# Redesigning a minibinder for ureidoglycolate lyase

The target is ureidoglycolate lyase from Pseudomonadota.

Target sequence: MAKTLDIPIQAATEDIVRPYGTLLGKPFAGPASNAYGSPGSDFWSEHIFSPGQDGKTEILWVAYRNNDPVVTSLEAHLLTEQAVVPLDGEIVQVLALTGTDGLPDLSTLSAFRFGPGMGVCMNSRTWHATRSASATCLMLTRQSTTLDLVQHLVQGDKPVESAIQAISPIRLLLDEPGDKPL

Starting minibinder: MLSEEEKEEIREAFEEEMEELEEELEIAIKAYRNDKDNEEAYEPFEEAVRIIFEAYSEYQAAMR

Predicted starting complex, target first:
């Protein structure tokens, strides 16, 4: 079947992102055991990142330039959460939960737009793909997961810290075609 | 509808289960990496992955 499912791109809010992970870039909500405000600065904890058991957290710089609105595969990281926050430009993050068959549950598939300063820390094993006309992102992940993916991409080794799954094609719906990137 | 206490119990049980499953996955990953030319070494890894996704799916359903 060549039928393509159309998926709207949504603004991210804490409630609708919650099944997939933690929304990042939320405003300071006042003092707490893990937050402090002063005239000179406010700081607060949004999330405690987990690279998985015995993992080393790695900070990555990611430059995205894949603006194809058609998504034909998703990936999930088996051991680590993954945080992504645009520093420049926008991304569309496509997210799905896992179905009872262990594959992406396309009935849960959602697409969220993130601009500079707003992002998501995806739960481990959340199925995802990223689209962007041009964006530079800060990413946190597990060091060994990065090495595993690079070995897969360069040498053709099977990935063992990530799963990659072909899906029936979906199409991201752009607000207006032509002069607006994803 | 689950109470916050019930959700916390389910979360804690899930986290404990996942620690065990991730240990098994790490073992399977290490075994495969040590014998990459052996296709049979990949099967325990695939099984460990299936088990993890099944556990995660059950957790997601329970927490809805």
């Amino acid at each position: 079947m060549a039928k393509t499912l159309d998926i709207p791109i949504q603004a991210a809010t804490e409630d609708i992102v919650r099944p997939y992970g933690t929304l990042l870039g939320k405003p300071f909500a006042g003092p707490a055991s893990n937050a402090y405000g002063s005239p000179g600065s406010d700081f607060w904890s949004e999330h405690i990142f987990s690279p998985g058991q015995d993992g080393k957290t790695e900070i990555l710089w990611v430059a995205y330039r894949n603006n194809d609105p058609v998504v034909t595969s998703l990936e999930a990281h088996l051991l680590t959460e993954q945080a992504v926050v645009p520093l420049d430009g926008e991304i569309v993050q496509v997210l799905a939960l896992t179905g009872t068959d262990g594959l992406p549950d396309l009935s849960t598939l959602s697409a969220f737009r993130f601009g500079p300063g707003m992002g998501v820390c995806m739960n481990s094993r959340t199925w995802h793909a990223t689209r962007s006309a041009s964006a530079t992102c800060l990413m946190l992940t597990r060091q060994s997961t990065t090495l595993d993916l690079v070995q897969h991409l360069v040498q053709g080794d099977k990935p063992v810290e990530s799963a990659i799954q072909a899906i029936s094609p979906i199409r991201l719906l752009l607000d207006e075609p032509g002069d607006k990137p994803l | 509808m689950l109470s916050e206490e019930e959700k916390e119990e389910i979360r804690e049980a899930f986290e404990e289960e996942m620690e065990e499953l991730e240990e098994e996955l790490e073992i399977a990953i290490k075994a495969y990496r040590n014998d990459k030319d052996n296709e049979e070494a990949y099967e325990p890894f695939e099984e460990a992955v299936r088990i993890i996704f099944e556990a995660y799916s059950e957790y997601q359903a329970a927490m809805r």

All structures and binding changes here are computed rather than measured, and reflect how a structure prediction model judges each variant's interface.

## Q60K

Grafting Q60K onto the starting design, our first incumbent, loosens its predicted grip on the target. The binder's Gln60, on helix 2, rests against the target's Leu97 and hydrogen bonds to the backbone of Thr98. With lysine there, the model cannot place the binder with confidence. A neutral amide may suit this spot better than a long, charged side chain, though the uncertain structure cannot confirm it. Gln60 stays.

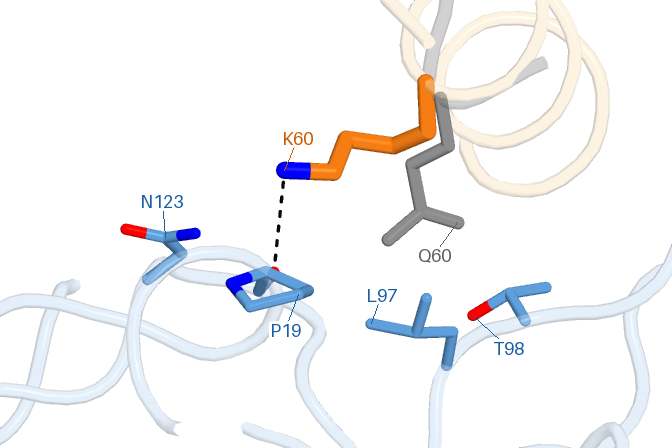
The Q60K site near the target's Leu97 and Thr98, with the old side chain in gray, the new one in orange and target residues in blue. Throughout, dashed lines are the polar contacts of just the one model drawn; the description keeps to bonds found in a majority of the models.

## I52H

In the I52H mutant, the modelled bond with the target is weaker than in the incumbent. Ile52 on helix 2 lies against the target's Arg125, a residue whose long carbon stem can make nonpolar contacts. Histidine is flatter and more polar, and may be a poorer partner for it. That is only an inference, since this mutant also yields no reliable binding geometry. The isoleucine is retained.

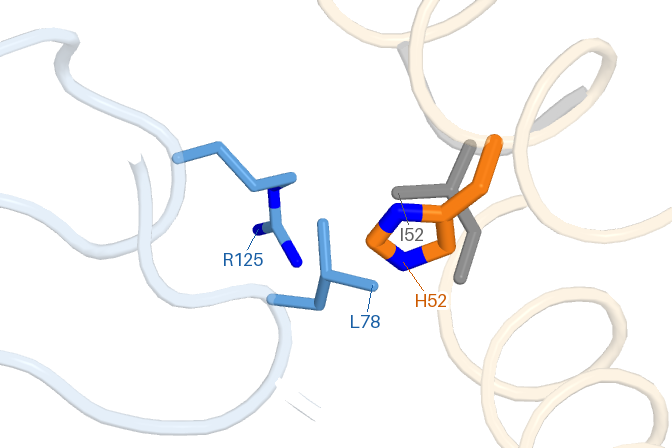
The I52H site with the target's Leu78 and Arg125.

## E26N

Next is E26N, and the predicted verdict is an improved binder. Glu26 on helix 1 forms a salt bridge with the target's Arg142. The shorter, neutral asparagine gives that up and settles against the target's Leu79, while a backbone hydrogen bond appears between the binder's Glu19 and the target's Gln53. Exposed salt bridges compete with water and can be worth little, so a closer fit here may outweigh the lost charge pair. This mutant becomes the incumbent.

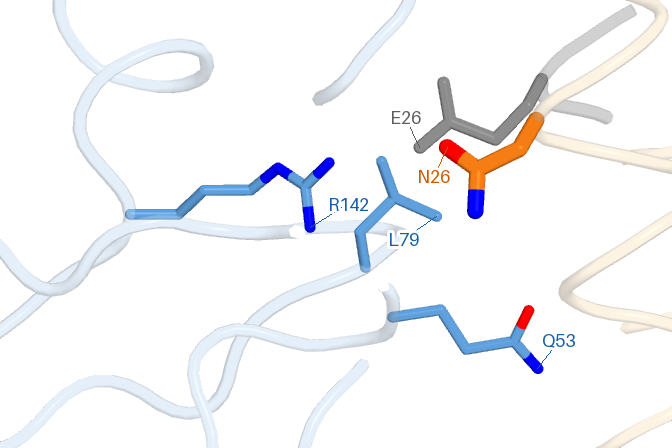
The E26N site with the target's Gln53, Leu79 and Arg142.

## K36P

Adding K36P to the incumbent leaves its predicted grip essentially unchanged. Lys36 sits in the loop between the binder's helices and, in the current model, only grazes the target's Gln151. Proline makes no lasting contact at all. There is little to lose, and the loop apparently accepts the more rigid residue. With nothing gained, the mutation is left behind.

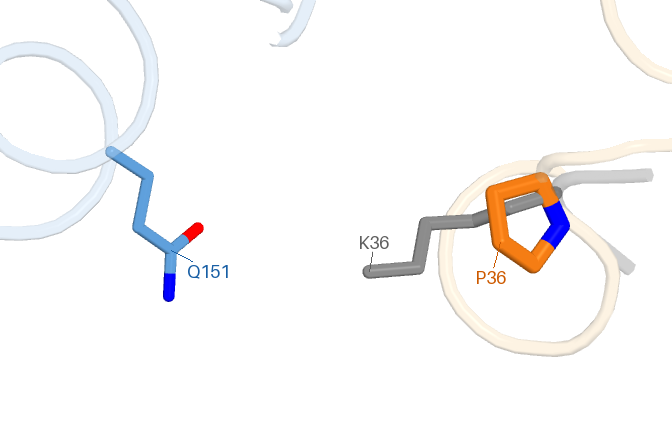
The K36P site with the target's Gln151.

## Y56E

With Y56E, the computed bond with the target is far stronger than in the incumbent. Tyr56 on helix 2 leans on the target's Arg125, whereas glutamate forms a salt bridge with it. The binder's Glu22 already pairs with this arginine, so it now has an acidic partner on each helix.

The gain comes despite losses elsewhere: the binder's Val49 slips off the target's Leu78, and its Ser57 loses a hydrogen bond to the backbone of the target's Thr98. The new charge pair seems to more than compensate. Y56E joins E26N in the incumbent.

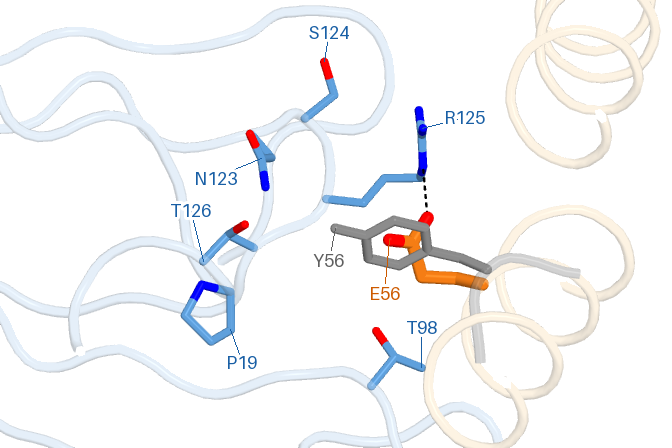
The Y56E site with the target's Thr98, Ser124 and Arg125.

## N26A

For N26A, the prediction is an impaired binder. In the incumbent, Asn26 touches the target's Leu79 and also hydrogen bonds to the backbone of Gln53. Alanine keeps neither interaction. This suggests that E26N did more than remove a charge: the amide itself seems useful, with a reach and polarity that suit this patch. Asn26 stays.

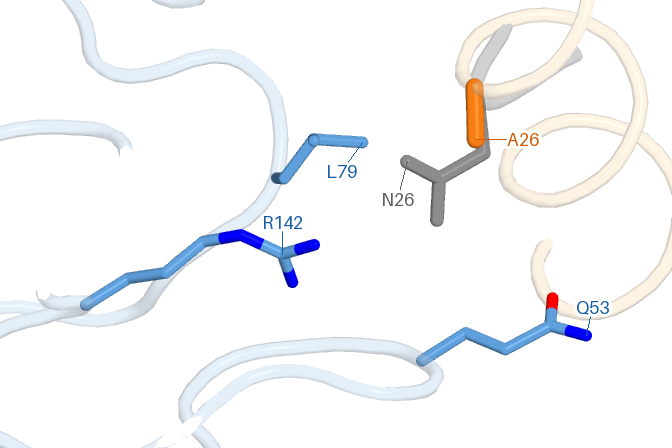
The N26A site with the target's Gln53, Leu79 and Arg142.

## E19M

Introducing E19M makes no real difference to the modelled grip. Glu19 on helix 1 has a backbone hydrogen bond with the target's Gln53, and methionine preserves it. An interaction that survives a swap from acidic to hydrophobic probably owes little to the side chain. The incumbent stands.

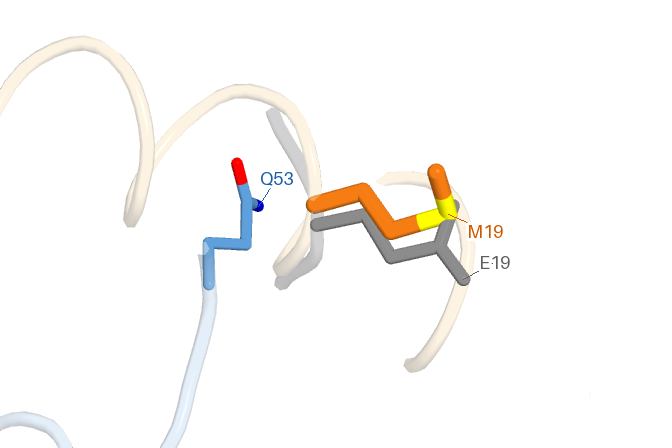
The E19M site with the target's Gln53.

## L25H

In the L25H mutant, predicted binding is far weaker than in the incumbent. Leu25 on helix 1 makes a hydrophobic contact with the target's Leu79. Histidine instead meets Leu78 and hydrogen bonds to the backbone of Val160.

The effects spread across the binder. Val49 regains the target's Leu78, but Arg33, Ile52 and Ser57 lose their packing against the target's Glu161, Arg125 and Thr98, respectively. A polar ring among these leucines probably shifts how the whole binder sits, at a cost the new hydrogen bond cannot repay. Leu25 is kept.

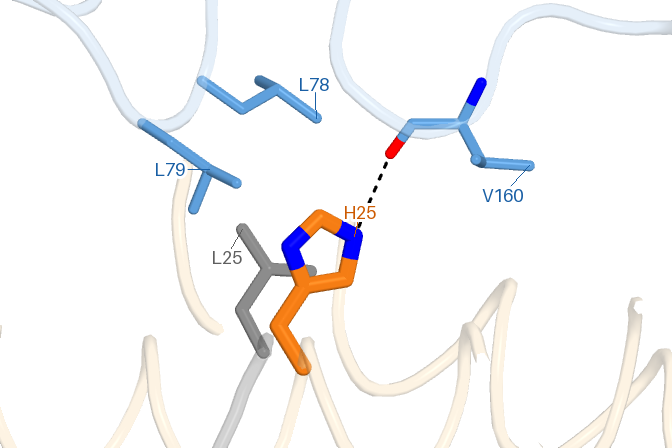
The L25H site with the target's Leu78, Leu79 and Val160.

## E22R

The computed verdict on E22R is a severely impaired binder. Glu22 is helix 1's salt bridge partner for the target's Arg125, and the mutation puts a positive charge close to that arginine. The binder's Ser57 recovers its hydrogen bond to the backbone of the target's Thr98, but Glu19 loses its link to the target's Gln53. Repulsion is a likely culprit, although this mutation alone cannot separate it from the loss of the salt bridge. The incumbent keeps Glu22.

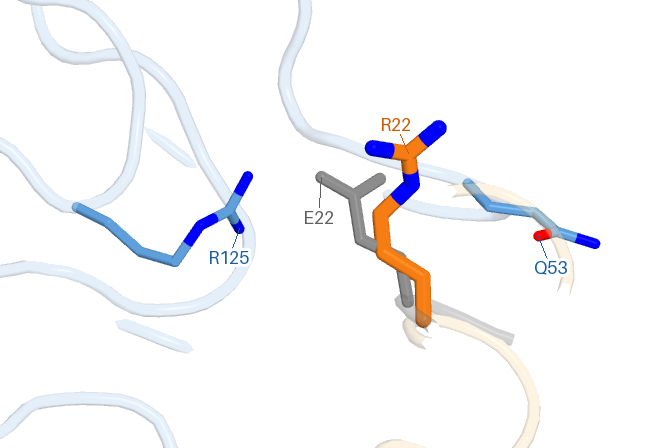
The E22R site with the target's Gln53 and Arg125.

## E46L

Putting E46L into the incumbent leaves its expected hold on the target about where it was. Neither glutamate nor leucine at this helix 2 position keeps a consistent contact with the target. Extra hydrophobic surface is unlikely to help without something to bury it against, and the mutation is not carried forward.

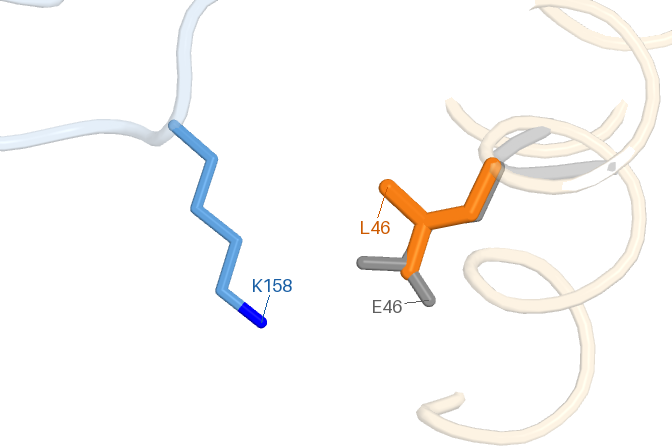
The E46L site with the target's Lys158.

## F53R

With F53R, the modelled bond is weaker than in the incumbent. The binder's Phe53, on helix 2, nestles among the target's Leu78, Thr98, Arg125, Trp127 and Ala163. Arginine still reaches Thr98 and Trp127 and picks up Gly102, but lets go of the rest. The binder's Ser57 also comes away from Thr98. A flexible, charged chain seems a poor substitute for an aromatic ring in this largely nonpolar pocket, especially with Arg125 along its edge. Phe53 remains.

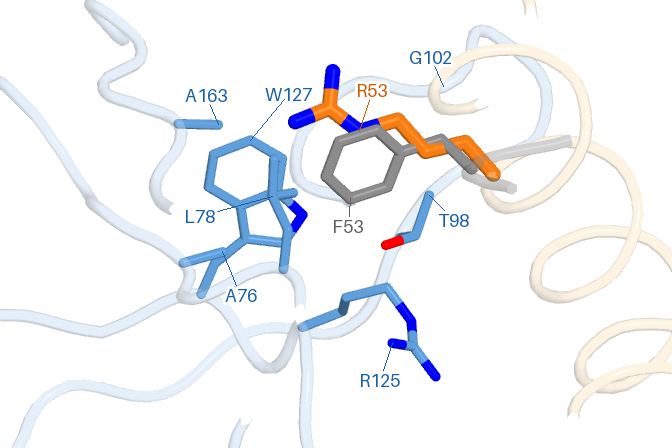
The F53R site with target residues including Leu78, Thr98, Gly102, Arg125, Trp127 and Ala163.

## K30T

K30T comes out as an equivalent binder in the prediction. Lys30 on helix 1 only brushes the target's Asp54, and threonine has no persistent contact. Opposite charges near each other can look promising, but this pair appears too loosely associated to matter. The incumbent is unchanged.

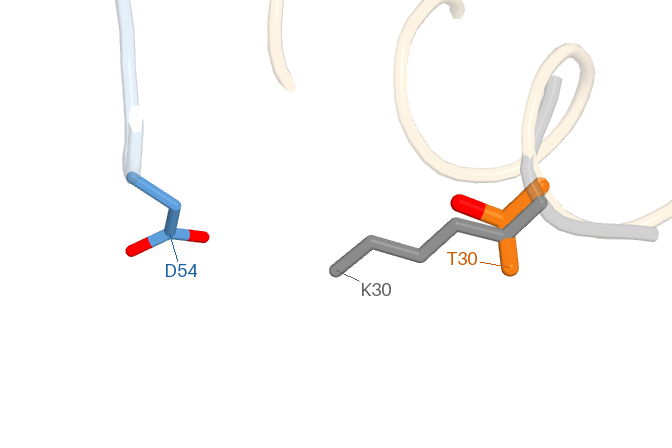
The K30T site with the target's Asp54.

## E56R

Grafting E56R onto the incumbent greatly loosens its predicted grip. The mutation replaces the binder's Glu56, which is salt bridged to the target's Arg125, with another arginine, and the model no longer finds a trustworthy arrangement for the complex. There are no new contacts to interpret, but charge offers a consistent reading of this position: negative glutamate does far better than either neutral tyrosine or positive arginine. Glu56 stays.

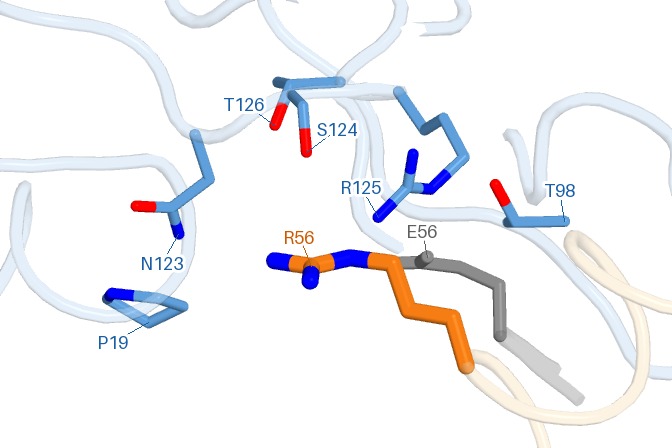
The E56R site with the target's Thr98, Ser124 and Arg125.

## V49Q

In the V49Q mutant, the bond with the target is predicted to be stronger than in the incumbent. Val49 on helix 2 now scarcely reaches the target's Leu78, while the longer glutamine packs against it. Glutamine is polar at its tip, but its methylene groups can lie along a hydrophobic neighbor, so reach may be what counts. The binder's Phe53 and Ser57 both lose their packing against the target's Thr98, yet the balance is favorable. The incumbent now carries E26N, V49Q and Y56E.

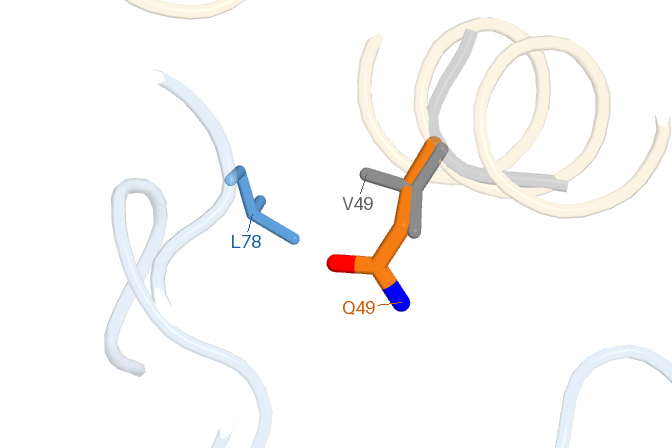
The V49Q site with the target's Leu78.

## K36M

For K36M, the modelled verdict is a binder on par with the incumbent. The loop residue Lys36 currently forms a salt bridge with the target's Asp157. Methionine simply rests against that aspartate, and the binder's Arg33 stops packing against the target's Glu161. Since proline was also tolerated here, the lysine's charge appears to contribute little. The mutation is not adopted.

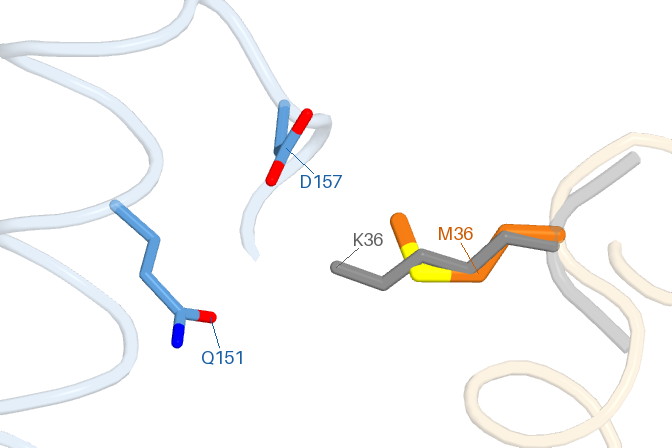
The K36M site with the target's Gln151 and Asp157.

## E20D

Adding E20D leaves the computed grip much the same. Glu20 on helix 1 makes only glancing contact with the target's Gln53. Aspartate keeps the charge on a shorter side chain and has no stable contact, so that slight touch seems dispensable. The incumbent holds.

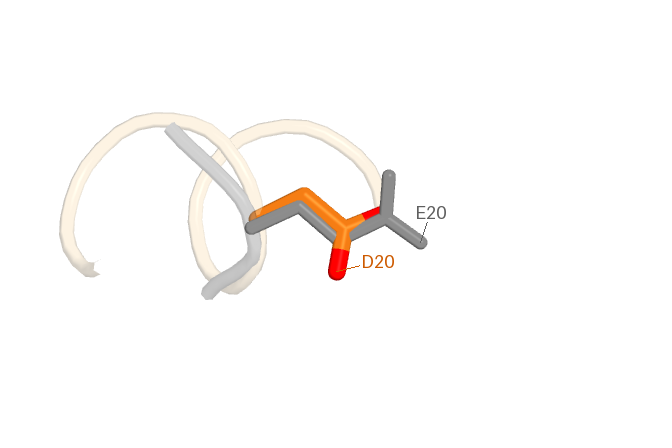
The E20D site, with no target residue close enough to be drawn.

## E20A

In the E20A mutant, predicted binding is about as strong as in the incumbent. Alanine removes the charge along with the faint contact to the target's Gln53. Taken with E20D, this suggests that neither length nor charge matters much at binder position 20. Glu20 stays by default.

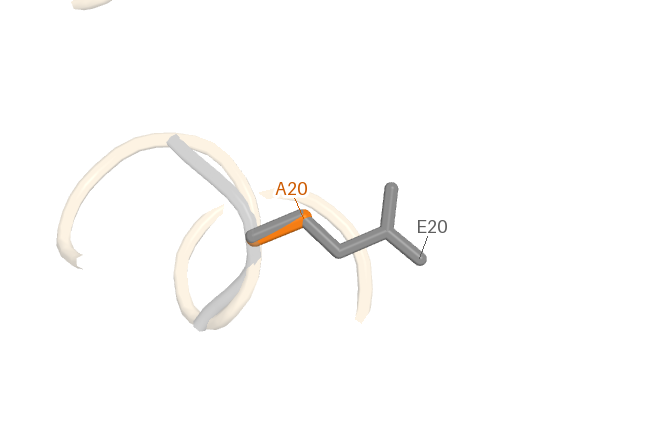
The E20A site, with no target residue near enough to appear.

## E22S

The predicted verdict on E22S is an equivalent binder. Glu22 lies against the target's Gln53 and Leu79 and pairs with Arg125. Serine gives up the salt bridge and only skims the other residues, while the binder's Glu23 gains a backbone hydrogen bond with Gln53.

That new bond may offset the loss, and Glu56 is still available to pair with the arginine. The result also suggests that E22R suffered from the incoming arginine's charge or bulk more than from the missing glutamate. The incumbent is retained.

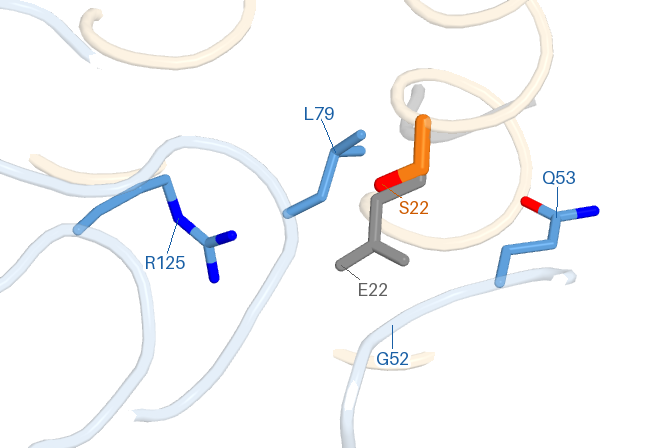
The E22S site with the target's Gly52, Gln53, Leu79 and Arg125.

## The final design

The best design overall combines E26N, V49Q and Y56E. It is predicted to bind far better than the starting minibinder, and the model is confident in its interface.

Final sequence: MLSEEEKEEIREAFEEEMEELEEELNIAIKAYRNDKDNEEAYEPFEEAQRIIFEAESEYQAAMR

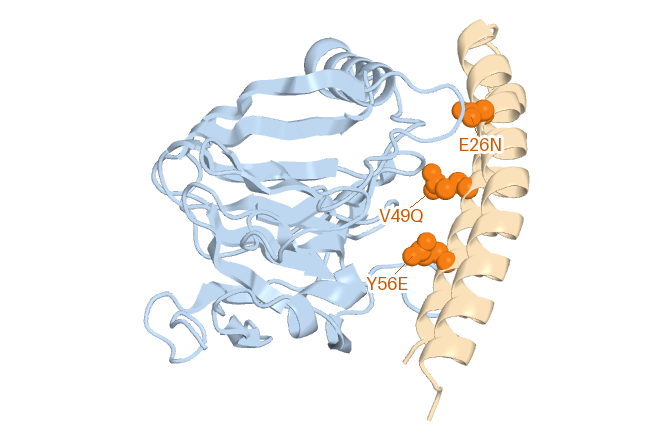
The final complex, with the target in pale blue, the binder in pale orange and the side chains that differ from the start as orange spheres.

## What this target wants

The predictions favor negative charge facing the target's Arg125, above all a glutamate at binder position 56, with nonpolar Ile52 alongside. Binder position 22 accepts glutamate or serine. Arginine at either 22 or 56 is heavily penalized.

They also favor close packing around the target's Leu78, Leu79 and Trp127. That means a hydrophobic leucine at binder position 25, an aromatic ring at 53 and a side chain with glutamine's reach at 49. Histidine at 25 or 52 and arginine at 53 are best avoided. Neutral amides do well at binder positions 26 and 60, where asparagine beats glutamate and alanine at the former and glutamine beats lysine at the latter.

In the final model, the binder's Ile29, Tyr32 and Phe45 also cover the target's Val160, and its Arg33 pairs with the target's Asp148 and Glu161, but none of these was mutated, so their importance is untested. Binder positions 19, 20, 30, 36 and 46 tolerate the substitutions tried and offer no predicted gain from them.